The target is the probable glycine cleavage system H protein.

Target sequence: MEYEVRNDRLYTKTHEWAKIEEGNKARVGLTDYAVKKLGDIVYIELPEVGTEITKGSEAGTVDSVKASESIYAPLSGKVIEVNSEVTEDVTKIMESPYDEGWLFLIEISNSEEINELLKPEDYEKLIQEEET

Starting nanobody, numbered sequentially like the target: QVQLVESGGGLVQAGGSLRLSCAASGYIDSVFAYGWFRQAPGKEREGVAAMIAGGDGALYADSVKGRFTISRDKGKNTVYLQMDSLKPEDTATYYCAASDKFSFDSDNAQWGQGTQVTVSS

Here is the predicted structure of the unmutated complex.
Amino acid sequence: MEYEVRNDRLYTKTHEWAKIEEGNKARVGLTDYAVKKLGDIVYIELPEVGTEITKGSEAGTVDSVKASESIYAPLSGKVIEVNSEVTEDVTKIMESPYDEGWLFLIEISNSEEINELLKPEDYEKLIQEEET
Amino acid sequence: QVQLVESGGGLVQAGGSLRLSCAASGYIDSVFAYGWFRQAPGKEREGVAAMIAGGDGALYADSVKGRFTISRDKGKNTVYLQMDSLKPEDTATYYCAASDKFSFDSDNAQWGQGTQVTVSS
Repeated sequence: MEYEVRNDRLYTKTHEWAKIEEGNKARVGLTDYAVKKLGDIVYIELPEVGTEITKGSEAGTVDSVKASESIYAPLSGKVIEVNSEVTEDVTKIMESPYDEGWLFLIEISNSEEINELLKPEDYEKLIQEEET
Repeated sequence: QVQLVESGGGLVQAGGSLRLSCAASGYIDSVFAYGWFRQAPGKEREGVAAMIAGGDGALYADSVKGRFTISRDKGKNTVYLQMDSLKPEDTATYYCAASDKFSFDSDNAQWGQGTQVTVSS
């Protein structure tokens, strides 16, 4: 298996994950597929705490030696925490995209949007099709 | 395909607590999300809490946030709703739901028969 997909979270078509956490929160990061396709990550820009973000809008950017890509908000909400460790050491994103490499945490403002996210098995199909 | 049986309802004084249980059986591997809903007489059924079957996260209606907790015992295939600091407005029939997506409508969700919770002032 070339790319890891976790079964405890949801996914976007733009390769972000959203893990629903206790108390109407969602943790956001990049998938294993995304970080491997980017290559060596050199810089990341994350939203500030307190920022209101809207599903599908740009919440941040990630730069690699190959490309610069937008990080899109998987759900609408208010940013309540940002992972300062990854902005100081971007290698955590490549080494541990699903755990230590998380990017930001939001308080969810529109739970109906969760239905628009991909389940793990649907995300697996998406990345398999992109690889063919 | 999934059968759900609620229990644990009853009469309780305001400020009290109850724990509802929902035993799930049948083809439970198809369940993506579990939820608790409630319906008071003359009102529409409303969502109370929901969780993804494969994770620990939960969402709550504003009216119950901080007072109610949804959880699941995977070993028993049982979903719980812990209800603390109960108010008379919490009086309703409570329904457990299971769905193959994070949406609970009559076409895509399986529903229990409900358990009555009555909170007296």

Every structure and binding outcome here comes from computation, and nothing has been measured.

## Round 1: F102Y

The starting nanobody is the first parent, the design to beat. Its CDR3 residue F102 rests against the target's helical I114 and makes a backbone hydrogen bond to N115. What does F102Y do?

Prediction: The swap is predicted to destabilize the complex severely, and no reliable binding pose emerges. The added hydroxyl may lack room or a polar partner.

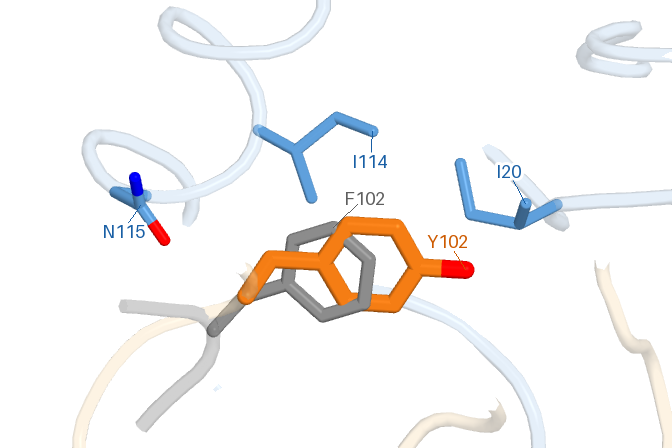
F102Y near target I20, I114 and N115, with the old side chain gray, the new one orange and target residues blue. These views use one predicted model apiece and draw its polar contacts as dashes; some don't hold up in repeat predictions, and the text doesn't count them.

## Round 2: G57R

The binder's G57, in CDR2, only grazes target I20, E21 and E22. How does G57R fare?

Prediction: Predicted binding is greatly reduced, and the nanobody cannot be placed with confidence. Although arginine could pair with glutamates, this position may need glycine's small size or backbone freedom.

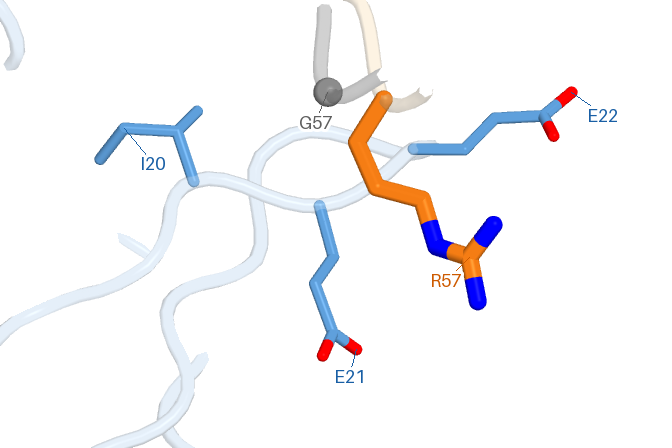
G57R beside target I20, E21 and E22.

## Round 3: F102L

What if F102L puts an aliphatic side chain where the binder's ring meets target I114, next to N115?

Prediction: This is expected to be a much weaker binder, with no dependable pose. Hydrophobicity alone seems insufficient, perhaps because branched leucine fits poorly where a flat ring lies.

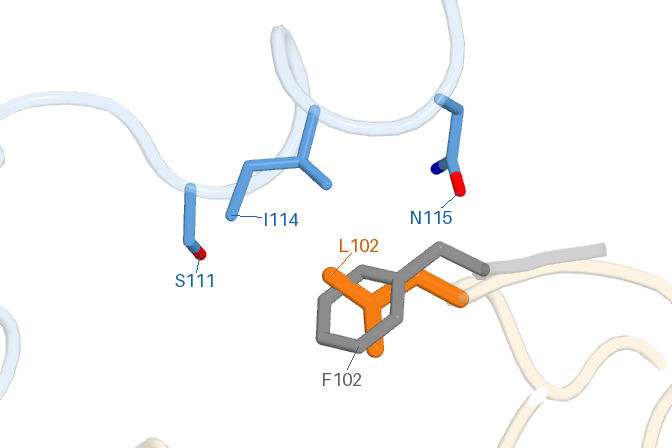
F102L with target S111, I114 and N115.

## Round 4: F102S

What happens when F102S makes that same binder residue, in contact with target I114 and N115, small and polar?

Prediction: The modelled interface deteriorates, though less than with tyrosine or leucine. S102 hydrogen-bonds to the backbone of I114. Binder F32 gains contact with target P120, while binder I52 and L59 lose target I20 and N24, respectively. Binder S103 trades its backbone hydrogen bond to N115 for packing. Serine probably avoids a bad fit without replacing the ring's contribution.

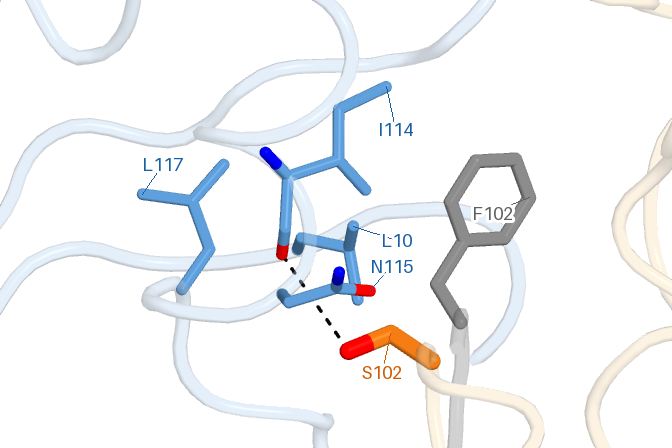
F102S among target L10, I114, N115 and L117.

## Round 5: K101R+S106T

In the binder's CDR3, K101 brushes target N115, and S106 has no lasting contact with the target. What is the effect of K101R+S106T?

Prediction: The pair is predicted to stabilize the complex, and this design becomes the parent. R101 still only brushes N115, T106 makes no consistent contact, and binder S103 loses its backbone hydrogen bond to N115. The contacts do not explain the gain, and neither swap can be credited alone.

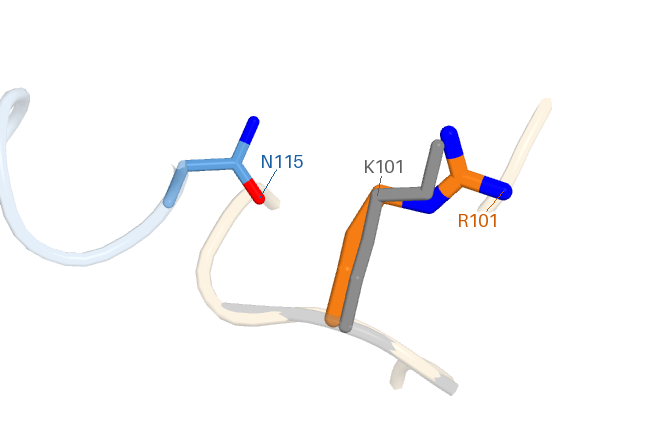
K101R next to target N115.

## Round 6: I52L+L59S

In the parent's CDR2, I52 leans on the target's strand residue I20, while L59 lies against N24, I108, S111 and I114. What follows from I52L+L59S?

Prediction: The predicted effect is strongly negative, leaving no trustworthy pose. Serine probably covers the target's isoleucines poorly, but the altered branching at binder position 52 could also be responsible.

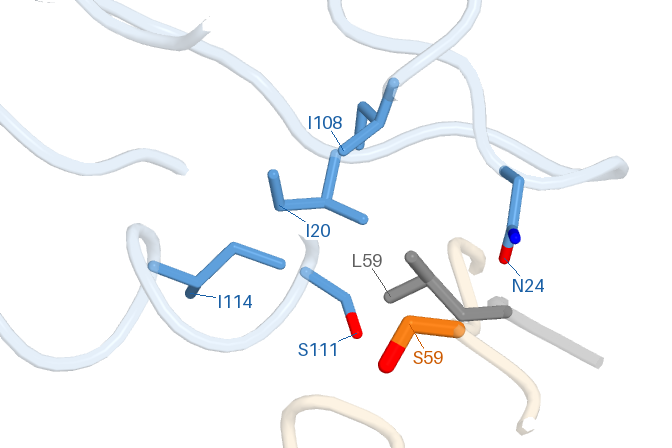
L59S with target I20, N24, I108, S111 and I114.

## Round 7: L59D

L59D puts a charge on the binder residue that meets target N24, I108, S111 and I114. How does the complex respond?

Prediction: Predicted binding is sharply reduced, and no pose is convincing. Aspartate resembles leucine in shape, so the likely cost is burying a charge against nonpolar I108 and I114.

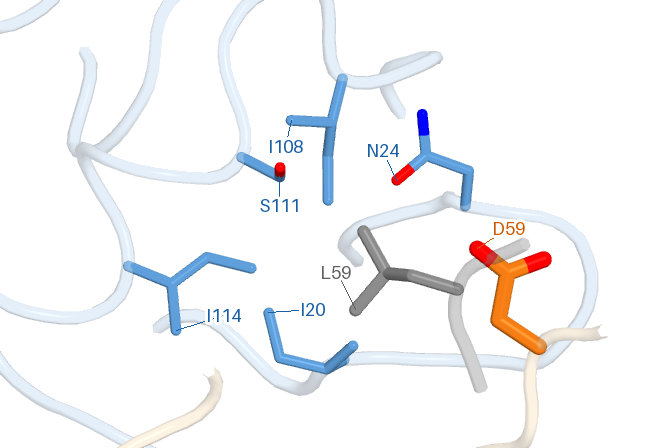
L59D facing target I20, N24, I108, S111 and I114.

## Round 8: F32W

The binder's F32, in CDR1, sits against target L10 on a strand and K119 in a loop. What does the larger ring of F32W do?

Prediction: A weaker binder is expected. W32 keeps both contacts and reaches target P120, but binder L59 loses target I108. The extra bulk may shift the nanobody enough to loosen packing elsewhere.

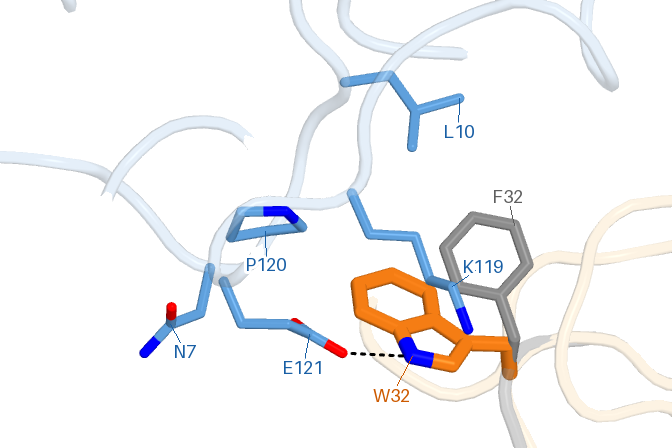
F32W among target N7, L10, K119, P120 and E121.

## Round 9: F32L+L59Y

Binder F32 touches target L10 and K119, and binder L59 touches N24, I108, S111 and I114. What happens when F32L+L59Y removes a ring from one site and adds one to the other?

Prediction: The modelled interface deteriorates badly, with no well-defined pose. Leucine may underfill the first site or tyrosine crowd the second, and their effects cannot be separated.

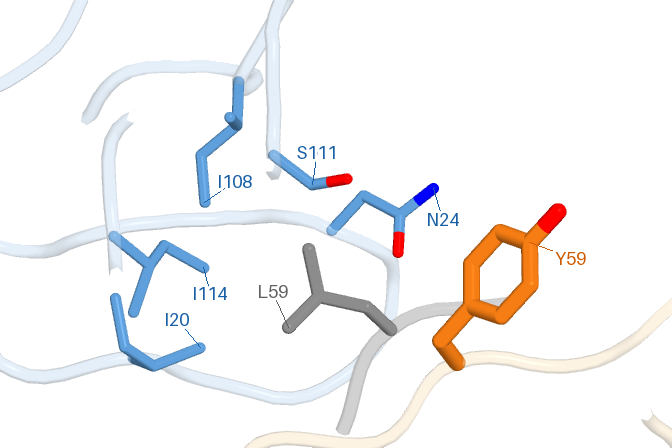
L59Y near target I20, N24, I108, S111 and I114.

## Round 10: G54L

G54, in the binder's CDR2, makes only faint contact with the target's loop residues N7 and D8. What comes of G54L?

Prediction: Predicted binding is improved, and the swap is carried into a new parent. L54 settles against target D8 and R9. Binder G57 gains a backbone-to-backbone hydrogen bond with target I20, and binder F102 reaches target S111. Leucine probably fills vacant space, since even charged residues offer nonpolar carbons to rest against.

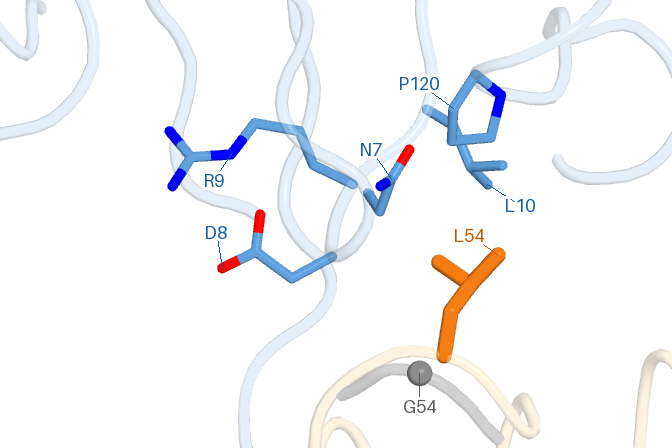
G54L with target N7, D8, R9, L10 and P120.

## Round 11: A58N+L59F

The backbone of binder A58, in CDR2, hydrogen-bonds to that of target E21, G23 and N24. Neighboring L59 contacts target N24, I108 and I114. How does A58N+L59F compare with the parent?

Prediction: It is expected to be a far weaker binder. F59 adds contacts with target I20 and S111, but N58 loses the backbone bonds and merely skims E21 through N24. The binder's framework residue Y60 also loses its hydrogen bond to E22 and its packing against E22 and G23. Either larger side chain might push the backbones apart.

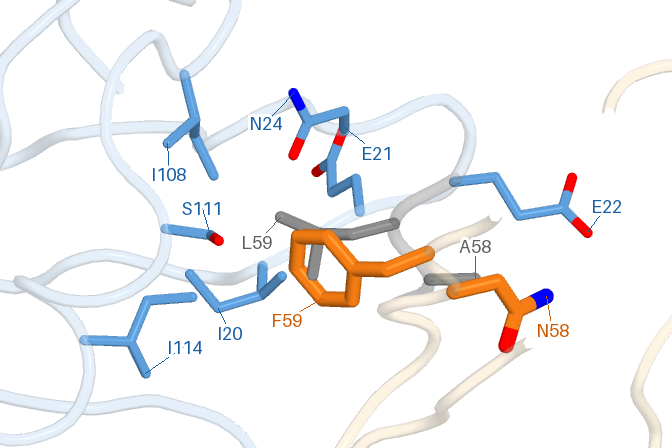
A58N+L59F beside target I20, E21, E22, N24, I108, S111 and I114.

## Round 12: G55S

The binder's G55, in CDR2, lightly touches target D8. What does G55S change?

Prediction: The predicted effect is positive, making this design the parent. S55 rests against target K19 and hydrogen-bonds to the backbone of I20, while binder G57 gives up its own bond to I20. Binder A58 gains contact with target E22. A small hydroxyl seems well suited to the exposed backbone of this strand.

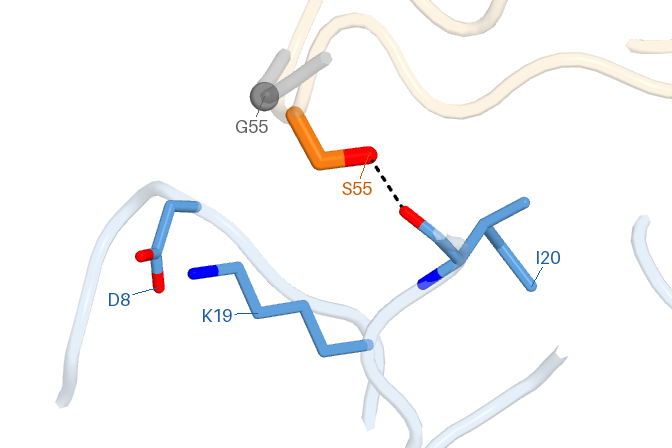
G55S with target D8, K19 and I20.

## Round 13: L54F+D100E

The parent's L54 lies against target D8 and L10, and its D100, in CDR3, makes a backbone hydrogen bond to target K119. What results from L54F+D100E?

Prediction: The pair is predicted to destabilize the complex. F54 adds contact with target R9, but E100 loses the hydrogen bond and hardly meets K119. Binder S55 and A58 also lose their packing against target K19 and E22, respectively. These losses probably outweigh the added contact, though either swap could cause them.

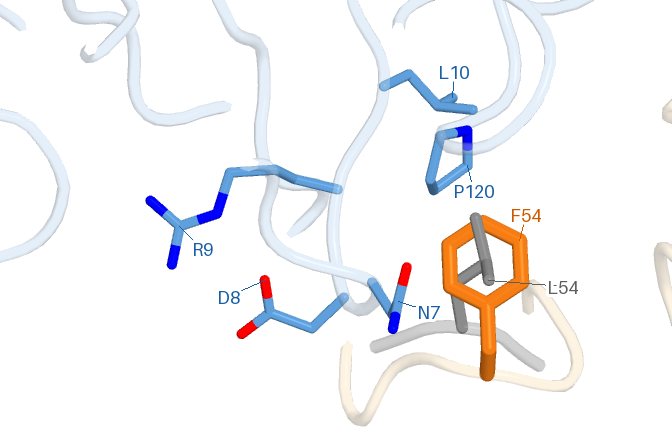
L54F among target N7, D8, R9, L10 and P120.

## Round 14: A58S

Binder A58 pairs its backbone with target E21, G23 and N24, and also touches E22. What does the hydroxyl of A58S do?

Prediction: Predicted binding is essentially unchanged, so the parent stays. S58 keeps the backbone bonds and adds a hydrogen bond to the backbone of G23, but neither it nor binder Y60 now rests against E22. The gain and losses may cancel.

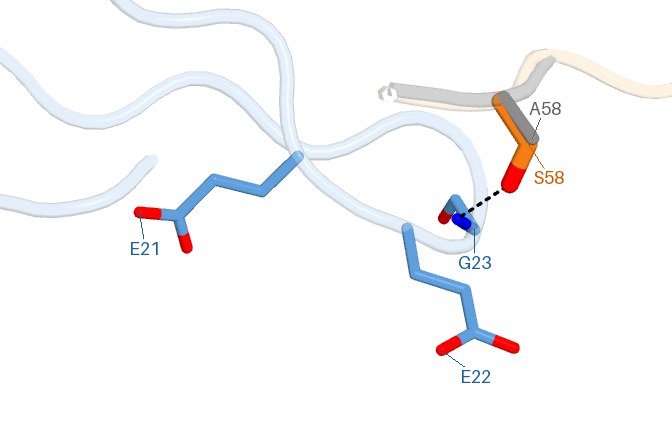
A58S near target E21, E22 and G23.

## Round 15: S55I

Binder S55 touches target K19 and hydrogen-bonds to the backbone of I20. How does the nonpolar side chain of S55I fare?

Prediction: The modelled interface deteriorates greatly. I55 loses both interactions and lies against target D8, R9 and L10 instead. Binder I52 trades target I20 for I114, binder L54 trades target D8 for K119, and binder F32 loses target L10. Bulky isoleucine cannot supply serine's hydrogen bond and probably displaces the loop.

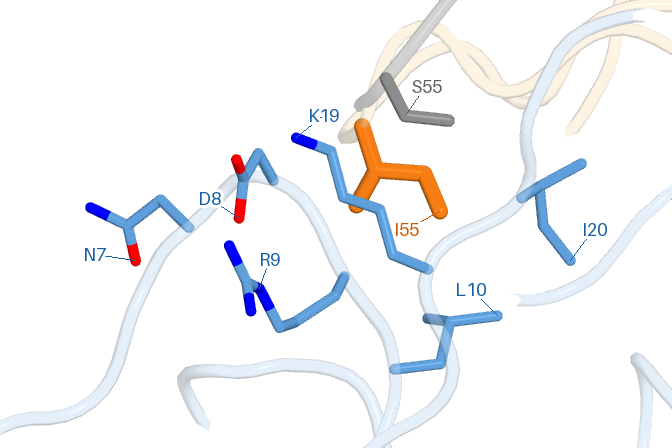
S55I with target N7, D8, R9, L10, K19 and I20.

## What the predictions favor

The best design is the parent from round 12, carrying G54L+G55S+K101R+S106T. It has a confidently modelled interface and is expected to be a much stronger binder than the starting nanobody.

Final sequence: QVQLVESGGGLVQAGGSLRLSCAASGYIDSVFAYGWFRQAPGKEREGVAAMIALSDGALYADSVKGRFTISRDKGKNTVYLQMDSLKPEDTATYYCAASDRFSFDTDNAQWGQGTQVTVSS

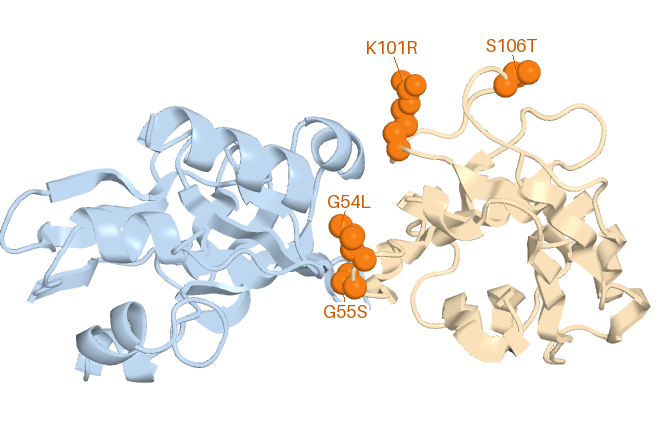
The whole final complex, with the target pale blue, the binder pale orange and side chains that differ from the start as orange spheres.

The predictions favor closely fitted nonpolar side chains on the binder: F32 against target L10, I114 and K119, I52 against I20, L54 against D8 and L10, L59 against I108 and I114, and F102 against S111 and I114.

Along the target's K19 to N24 stretch, they favor small binder residues that allow hydrogen bonds to the backbone: serine at 55, glycine at 57, and alanine or serine at 58. The final model also retains hydrogen bonds from binder Y60 to target E22 and N24, from D100 to K119 and from F102 to N115, plus a salt bridge from the binder's framework K65 to target E107. R101 and T106 are favored as a pair, for unclear reasons.

The predictions argue against tryptophan at binder position 32, isoleucine at 55, arginine at 57, aspartate at 59, and tyrosine, leucine or serine at 102. Added bulk is favored where there appears to be room, as with leucine at 54, but not where new contacts come at the cost of existing packing and hydrogen bonds.